# An antibody against a bacterial CHY-type domain

A lysine sits at the end of a cysteine-bearing loop, offering a positive tip and a long, greasy stem. It belongs to our target, a bacterial CHY-type domain-containing protein. Every structure and binding effect here is computed by a prediction model, not measured.

The target: MEKVYGFLVDNQGRCQHYHTDLDIIANRCQICNKLYSCFKCHDENELHSFEGFDFNSNKLSVMCCVCGQEFSYKIYSELTNCPSCKSAFNPRCKLHKNIYTKATN

Our starting antibody Fv: VH: EVQLVESGGGLVQPGGSLRLSCAASGFSISSSGIHWVRQAPGKGLEWVASIIARGSLIYYADSVKGRFTISADTSKNTAYLQMNSLRAEDTAVYYCARDNKGLLGTWDYWGQGTLVTVSS VL: DIQMTQSPSSLSASVGDRVTITCRASQSIGILLAWYQQKPGKAPKLLIYSASNLQSGVPSRFSGSRSGTDFTLTISSLQPEDFATYYCQQLAGLPDTFGQGTKVEIK

The two are predicted to dock like this:
Amino acid sequence: MEKVYGFLVDNQGRCQHYHTDLDIIANRCQICNKLYSCFKCHDENELHSFEGFDFNSNKLSVMCCVCGQEFSYKIYSELTNCPSCKSAFNPRCKLHKNIYTKATN
Amino acid sequence: EVQLVESGGGLVQPGGSLRLSCAASGFSISSSGIHWVRQAPGKGLEWVASIIARGSLIYYADSVKGRFTISADTSKNTAYLQMNSLRAEDTAVYYCARDNKGLLGTWDYWGQGTLVTVSS
Amino acid sequence: DIQMTQSPSSLSASVGDRVTITCRASQSIGILLAWYQQKPGKAPKLLIYSASNLQSGVPSRFSGSRSGTDFTLTISSLQPEDFATYYCQQLAGLPDTFGQGTKVEIK
Repeated sequence: MEKVYGFLVDNQGRCQHYHTDLDIIANRCQICNKLYSCFKCHDENELHSFEGFDFNSNKLSVMCCVCGQEFSYKIYSELTNCPSCKSAFNPRCKLHKNIYTKATN
Repeated sequence: EVQLVESGGGLVQPGGSLRLSCAASGFSISSSGIHWVRQAPGKGLEWVASIIARGSLIYYADSVKGRFTISADTSKNTAYLQMNSLRAEDTAVYYCARDNKGLLGTWDYWGQGTLVTVSS
Repeated sequence: DIQMTQSPSSLSASVGDRVTITCRASQSIGILLAWYQQKPGKAPKLLIYSASNLQSGVPSRFSGSRSGTDFTLTISSLQPEDFATYYCQQLAGLPDTFGQGTKVEIK
């Protein structure tokens, strides 16, 4: 499973900022190419701001930290659960679409 | 090449036990989920049990809960299905399959199956 | 449980025919549907994953499509080696349910 960065409180991607049972997703920053547990962890640990990929990109920019399944953000946006391990995702995390992806014109 | 080989099937009386093995080669079972599916004679496919995330996640069909136990030995690259308190309705060919994260968890390789017959 | 209603249960067709098999899910499953081919005495073989993606090594005459909770497997020009039983599987929720199968017979 790819390494997840951040101020982690467990092995499943929960961090100091977000740690409900459903907070199991990590997102990739395009600039540093690292998976972070959340954008706050990223911005507190890096010298640049989090920058996601284009929403329609096929790049694997989201990971389920329970089992290591990766997706594009567009595919992730259609999921309520991990297709491999069936762990439920936090539906409120999708409210951060504008942080974890960049708009295309 | 990816391969799965089931073994351990046979004839057993009702109430008996069998242990099925799913020996994997060409990939590590620590990196994939392993799933057991059964097919009764002339019938369709029925999911039985899954072992995922190196055994931290284990799931059973309601029809086998409490009777079957799935496990894995990563040093032997083998998954197991311990079947206890067997019933006539457990008679089937048992397949194991791996999932593939590159295919969004779809099961891309299956073994050839092992026959379990539960009969008096 | 998510029910997968597959139709028809069997069909007969000639070589060269267009064949269509459908699965309907009892609730939304997104794109998390696979199609398998099973020949007598053999294990299932993956044909289509994520509703419409062709598995490597599968002939291009096979295709999959989705409309809401209705999923379709199409064989554009049936070949003699396509005589088999076909199953759909949903991967959206446990139990990972299969359709009951469609037996395709060549006339």

HC and LC mark the antibody's heavy and light chains, each numbered sequentially; residues without a prefix are the target's. Our lysine, K86, closes a loop running from L79. Nearby lie I75 and E78 in a helix, and Q69 and F71 in a strand.

## The loop from L79 to K86

We begin with HC D99->E / LC L32->F. The aspartate grazes S84, and the leucine rests against L79 and P83. The pair is predicted to reduce affinity sharply. No reliable pose emerges; both side chains grow, so crowding is plausible. We keep the starting design.

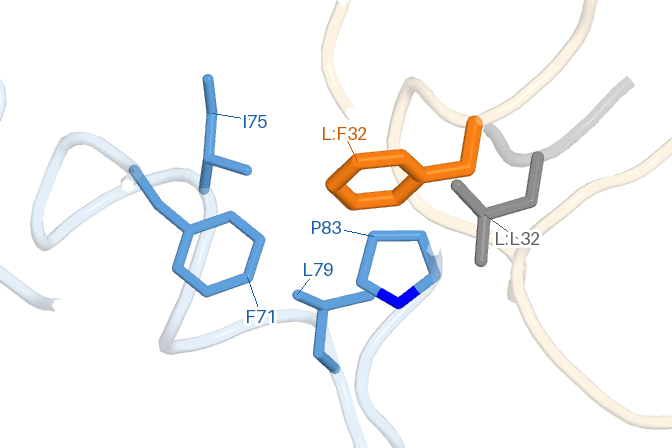
LC L32->F near target F71, I75, L79 and P83, with the old side chain gray, the new one orange and target residues blue. Throughout, dashed lines are the polar contacts of just the one model drawn; only those that persist from model to model count as bonds in the text.

Next is HC K101->F / LC S52->D / LC L94->P / LC D96->Y. HC K101 lies along C67, G68 and Q69, its backbone hydrogen-bonding to Q69, while LC S52 has no regular partner. LC L94 leans on K86, and LC D96 forms a salt bridge with it. The predicted grip is far looser, with no dependable pose. Changing two partners of the lysine at once may be the trouble.

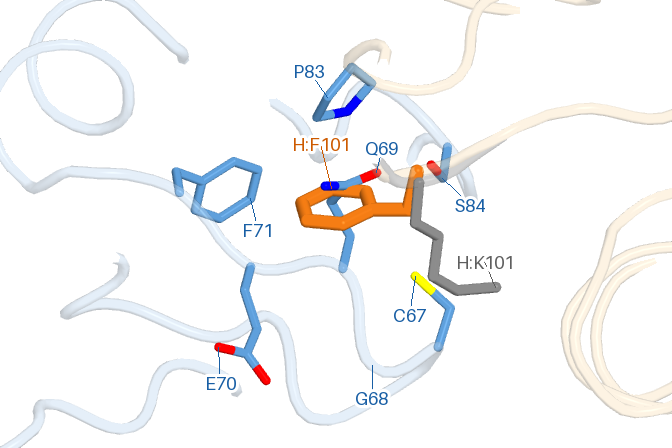
HC K101->F overlaid on the earlier pose, near target C67, G68, Q69 and F71.

LC L91->V / LC D96->A changes a residue whose backbone hydrogen-bonds to K86, along with the salt-bridging aspartate. This binder's modelled interaction is weaker than the starting design's. Again the pose is uncertain, but alanine cannot balance the lysine's charge, a likely cost.

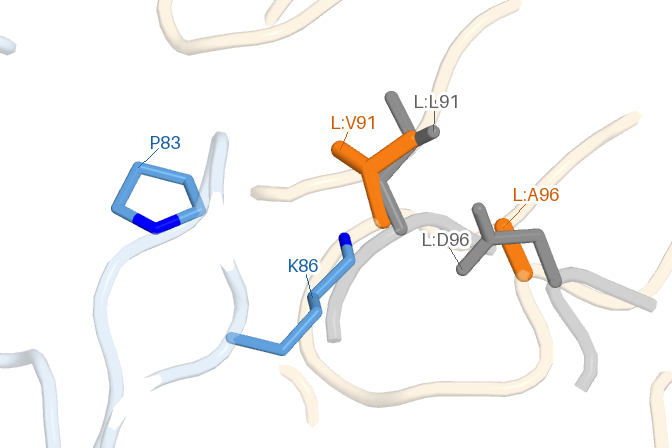
LC L91->V / LC D96->A overlaid on the earlier pose, near target P83 and K86.

In HC Y59->R / HC G105->P, the tyrosine hydrogen-bonds to the backbone of C85, and the glycine brushes Q69, P83 and S84. The model suggests higher affinity, so we carry both mutations forward. The new residues make only light contact, but the pose shifts. HC L103 reaches I75, and LC I31 meets E78 with a hydrogen bond between backbones, while HC I52 leaves C85 and HC K101 leaves C67 and G68. Proline may stiffen the third HC loop helpfully, though we cannot separate the two mutations.

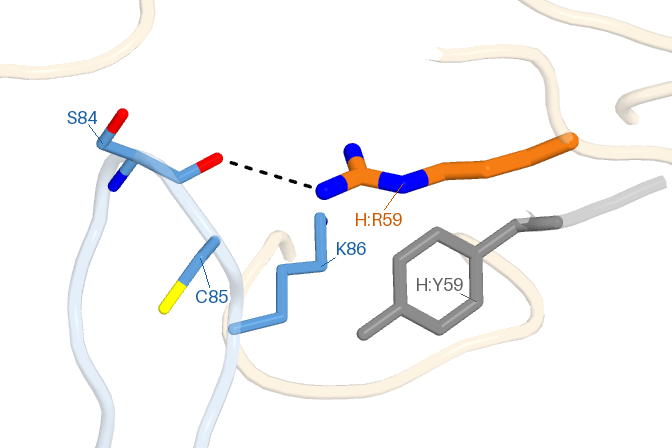
HC Y59->R beside target S84, C85 and K86.

Now take HC K101->P / LC L91->P / LC G93->K. HC K101 by now only skims S84, LC L91 has its backbone bond to K86, and LC G93 grazes that lysine. The variant is predicted to be affinity-enhancing and becomes the best design so far. LC P91 keeps the bond, LC K93 brushes N81, and HC P101 has no steady contact. HC I52 settles against K86, while LC A92 stops packing on N81. These contacts explain little; stiffer loops may be the benefit.

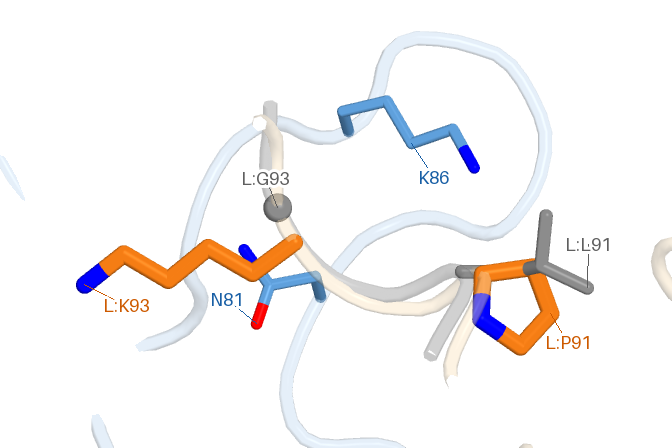
LC L91->P / LC G93->K beside target N81 and K86.

## The hydrophobic patch and the loop beside it

Consider HC L103->Y / HC P105->A / LC S28->D / LC L32->I. HC L103 nestles among Q69, F71, I75 and P83, and HC P105 rests on P83. LC S28 grazes T80, and LC L32 lies against L79. These substitutions reduce predicted affinity. The alanine and isoleucine keep their partners and the aspartate meets T80, but the tyrosine loses the whole patch. Its ring probably fits poorly where leucine sat.

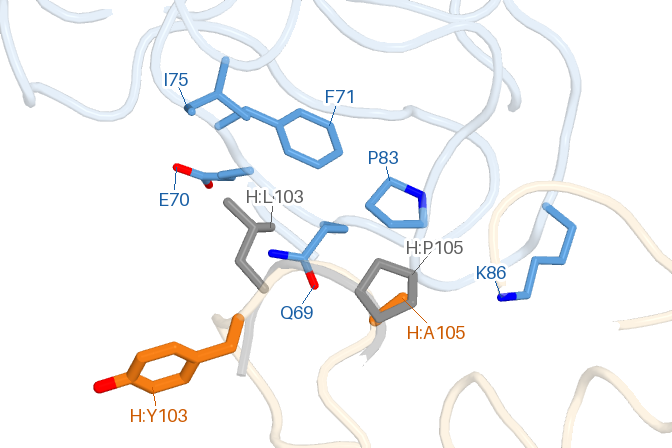
HC L103->Y / HC P105->A near target Q69, F71, I75 and P83.

HC I52->L / LC G30->A alters an isoleucine lying against K86 and a glycine skimming E78 and T80. The modelled grip is looser than before. In a shifted pose, the alanine packs against E78 and L79, while the leucine hardly reaches the target. LC S28 bonds to the E78 backbone, LC L32 meets P83, and HC L57 meets K86. But HC L103 leaves Q69 and F71, and LC I31 loses its backbone bond, apparently an unfavorable trade.

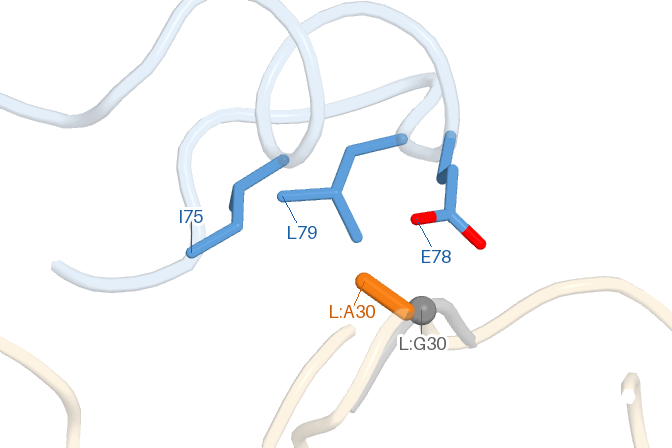
LC G30->A near target I75, E78 and L79, with the old binder overlaid on the new pose.

With LC K93->T / LC L94->G, we change the light touch on N81 and the leucine against K86. The computed interaction is weaker than that of the best design so far. Both new residues merely graze the target. HC I52 leaves K86, and HC R59 moves up against it. The lysine thus trades hydrophobic cover for a like charge, which probably hurts.

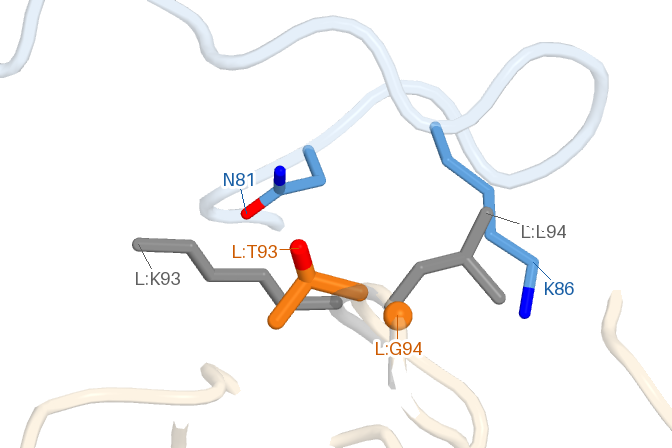
LC K93->T / LC L94->G beside target N81 and K86.

Next comes HC I52->Y / HC R59->Y / HC P105->G / LC L32->V. HC R59 has no steady partner, while the other three rest on K86, P83 and L79, respectively. The model suggests much lower affinity and finds no convincing pose. Glycine may loosen the loop over P83, but any of the four could contribute.

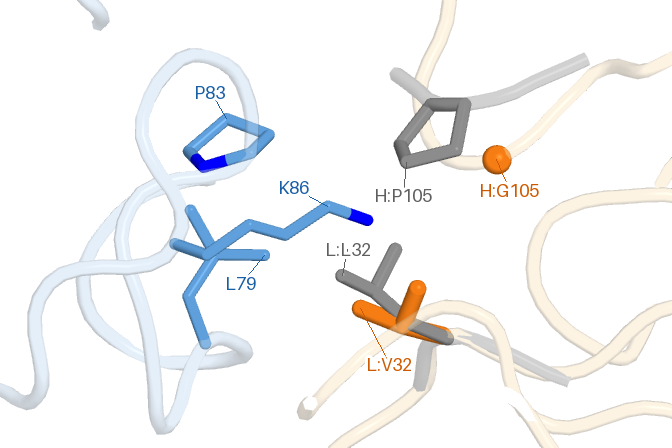
LC L32->V / HC P105->G overlaid on the earlier pose, near target L79, P83 and K86.

HC P105->G / LC S28->I / LC G30->L replaces the proline on P83 and two small residues that skim T80, with LC G30 also near E78. The prediction marks this variant as strongly affinity-lowering. Without a trustworthy pose, we can only suspect a floppier HC loop or too much bulk beside E78.

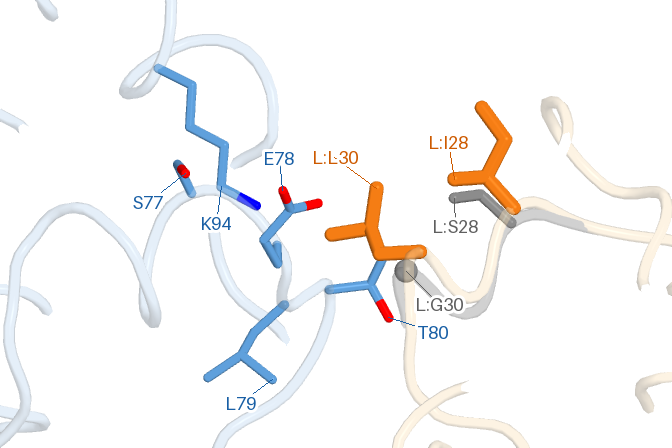
LC G30->L / LC S28->I overlaid on the earlier pose, near target E78, L79 and T80.

In HC L57->D / HC L103->M / LC G30->Y / LC L94->A, the three leucines cover C85, the F71 patch and K86, respectively, and the glycine skims E78 and T80. The substitutions greatly reduce predicted affinity, and no pose is well supported. Disturbing hydrophobic packing across the site may simply be too much.

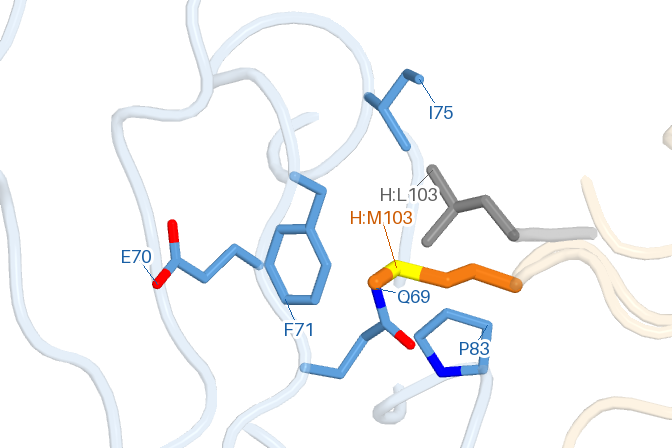
HC L103->M overlaid on the earlier pose, near target Q69, F71, I75 and P83.

Now try HC A53->L / HC P105->G / LC L32->A. HC A53 makes no regular contact, whereas the proline meets P83 and the leucine meets L79. The predicted grip is far looser, and the pose is unresolved. Shrinking both contacting residues probably leaves the target's loop poorly covered.

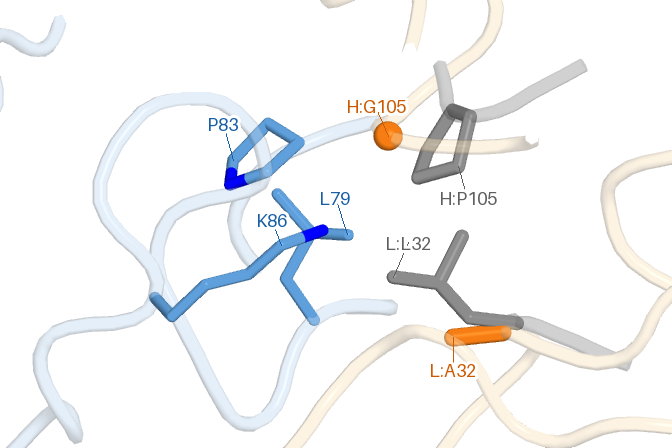
HC P105->G / LC L32->A near target L79, P83 and K86.

HC I52->L / HC L103->W changes a partner of K86 and the leucine among Q69, F71, I75 and P83. This binder's modelled interaction is much weaker, with no credible pose. Tryptophan may be too large here, much as tyrosine seemed to be.

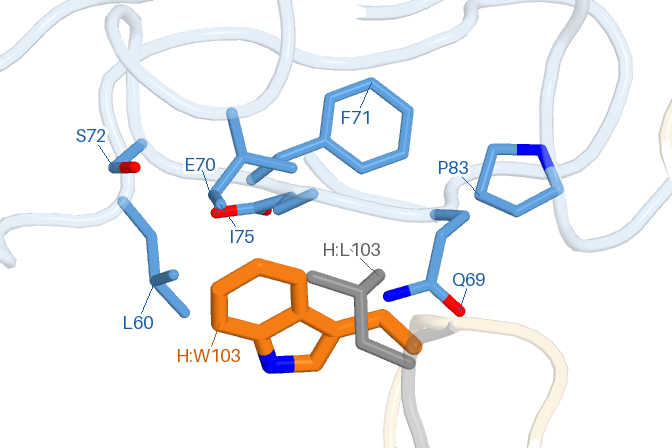
HC L103->W near target Q69, F71, I75 and P83.

## From E78 across to K86

HC I52->L / HC R59->Y / LC G30->A / LC L32->V combines mutations we have met. HC I52 lies against K86, HC R59 has no steady partner, LC G30 skims E78 and T80, and LC L32 rests on L79. The model suggests higher affinity, and we carry all four forward.

The tyrosine bonds to the C85 backbone and lies against K86. The alanine meets E78 and L79, the valine meets P83, and the leucine only grazes S84. As the pose shifts, HC L104 reaches F71, LC I31 reaches I75, and LC S28 bonds to the E78 backbone. HC L103 leaves Q69 and F71, and LC I31 gives up its backbone bond.

HC I52->L / LC G30->A alone lowered predicted affinity, so the tyrosine, the valine or both make the difference here. Perhaps the tyrosine replaces the cover that HC I52 gave K86.

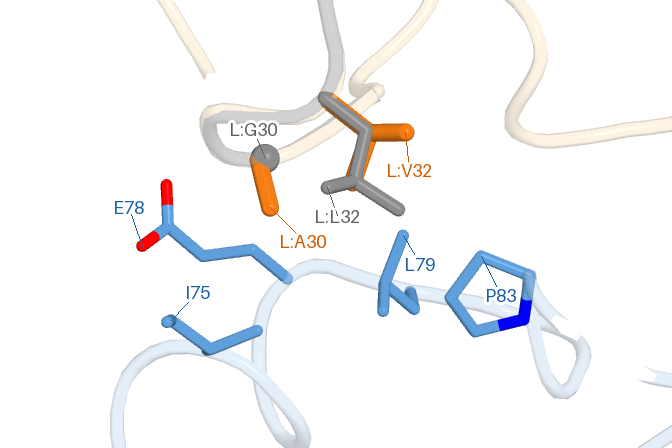
LC G30->A / LC L32->V near target I75, E78, L79 and P83, with the old binder overlaid on the new pose.

In LC I29->L / LC P91->L / LC A92->F, the isoleucine brushes E78 and L79, and the other two use their backbones to bond to K86 and N81. The variant is predicted to be strongly affinity-lowering. Both bonds survive and the phenylalanine reaches L79, but LC L29 loses touch. LC S28 and LC K93 lose their hydrogen bonds to E78 and T80, and LC A30 leaves L79. The new ring may be displacing its neighbors.

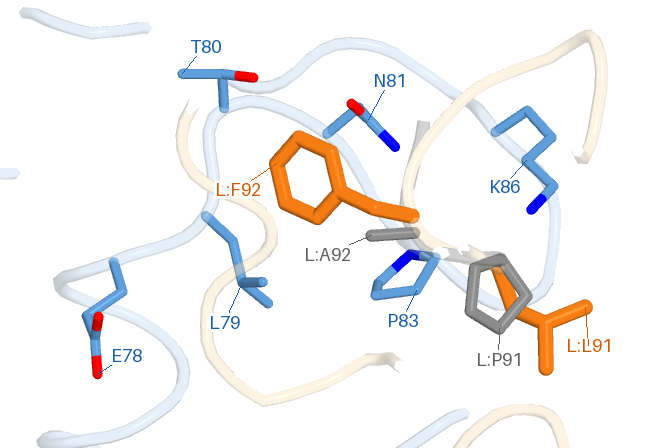
LC A92->F / LC P91->L near target L79, T80, N81 and K86.

HC Y59->A / LC S28->A / LC L94->V removes the hydroxyls bonded to the C85 and E78 backbones, and changes the leucine that flanks K86 along with the tyrosine. Predicted affinity falls. Valine still meets K86, but neither alanine can make those bonds. HC L57 moves from C85 to K86, and the LC D96 salt bridge disappears. The lost polar contacts are the likely cost.

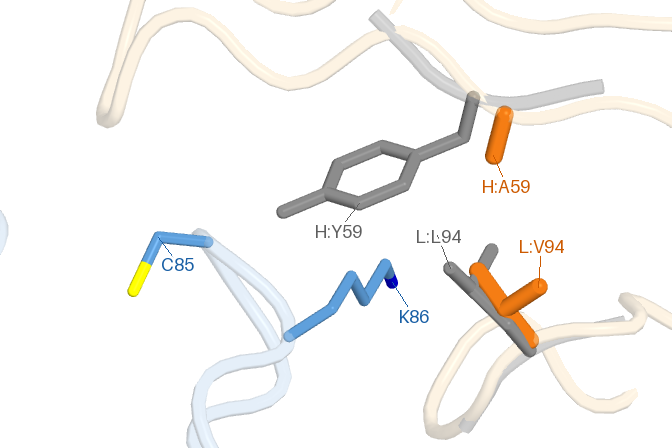
HC Y59->A / LC L94->V beside target C85 and K86.

LC S28->M / LC I31->F / LC L94->I / LC D96->N changes the bond to E78, the packing on I75, and two partners of K86. The computed grip is far looser than before. Methionine and isoleucine still touch E78 and K86, but phenylalanine and asparagine find no steady partner. Asparagine has aspartate's shape without its charge, so the missing salt bridge is a reasonable suspect, among others.

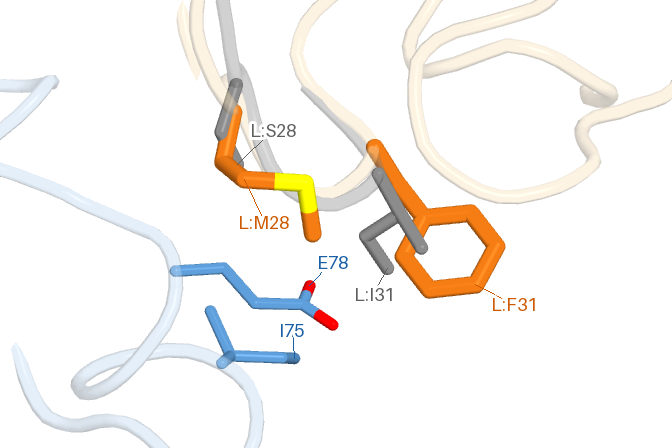
LC S28->M / LC I31->F beside target I75 and E78.

## What this target wants

The best design overall carries HC I52->L / HC K101->P / HC G105->P / LC G30->A / LC L32->V / LC L91->P / LC G93->K, with HC Y59 restored. Its interface is confidently modelled, and its predicted binding is far stronger than at the start.

Its sequence: VH: EVQLVESGGGLVQPGGSLRLSCAASGFSISSSGIHWVRQAPGKGLEWVASILARGSLIYYADSVKGRFTISADTSKNTAYLQMNSLRAEDTAVYYCARDNPGLLPTWDYWGQGTLVTVSS VL: DIQMTQSPSSLSASVGDRVTITCRASQSIAIVLAWYQQKPGKAPKLLIYSASNLQSGVPSRFSGSRSGTDFTLTISSLQPEDFATYYCQQPAKLPDTFGQGTKVEIK

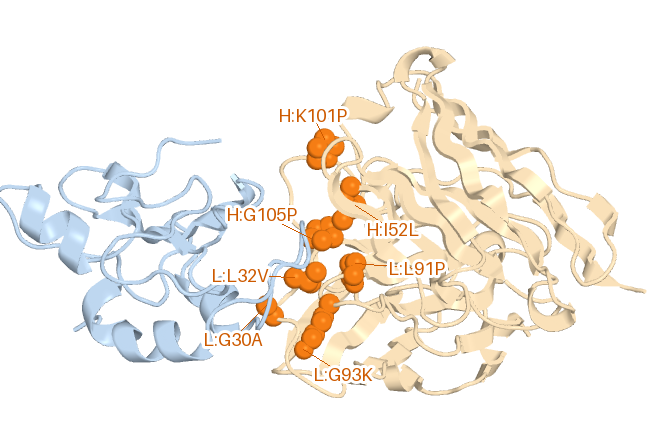
The whole final complex, target pale blue and binder pale orange, with side chains that differ from the start as orange spheres.

Since mutations always came in groups, preferences at single positions remain inferences. Around K86, the predictions favor an acid at LC D96, a backbone bond from LC P91, and cover from LC L94 and HC Y59. That tyrosine also bonds to the backbone of C85, a residue covered by HC L57.

On the hydrophobic surface, they favor compact, nonpolar side chains: HC P105 and LC V32 on P83, HC L104 on F71, and LC I31 on I75. Near E78 they favor small residues, LC S28 and LC A30, with a salt bridge from framework residue LC R66. The LC A92 backbone and LC K93 add hydrogen bonds to N81 and T80.

They argue against removing the charge at LC D96, replacing LC L94 or HC L103, returning HC P105 to glycine, and putting bulky side chains into the first LC loop.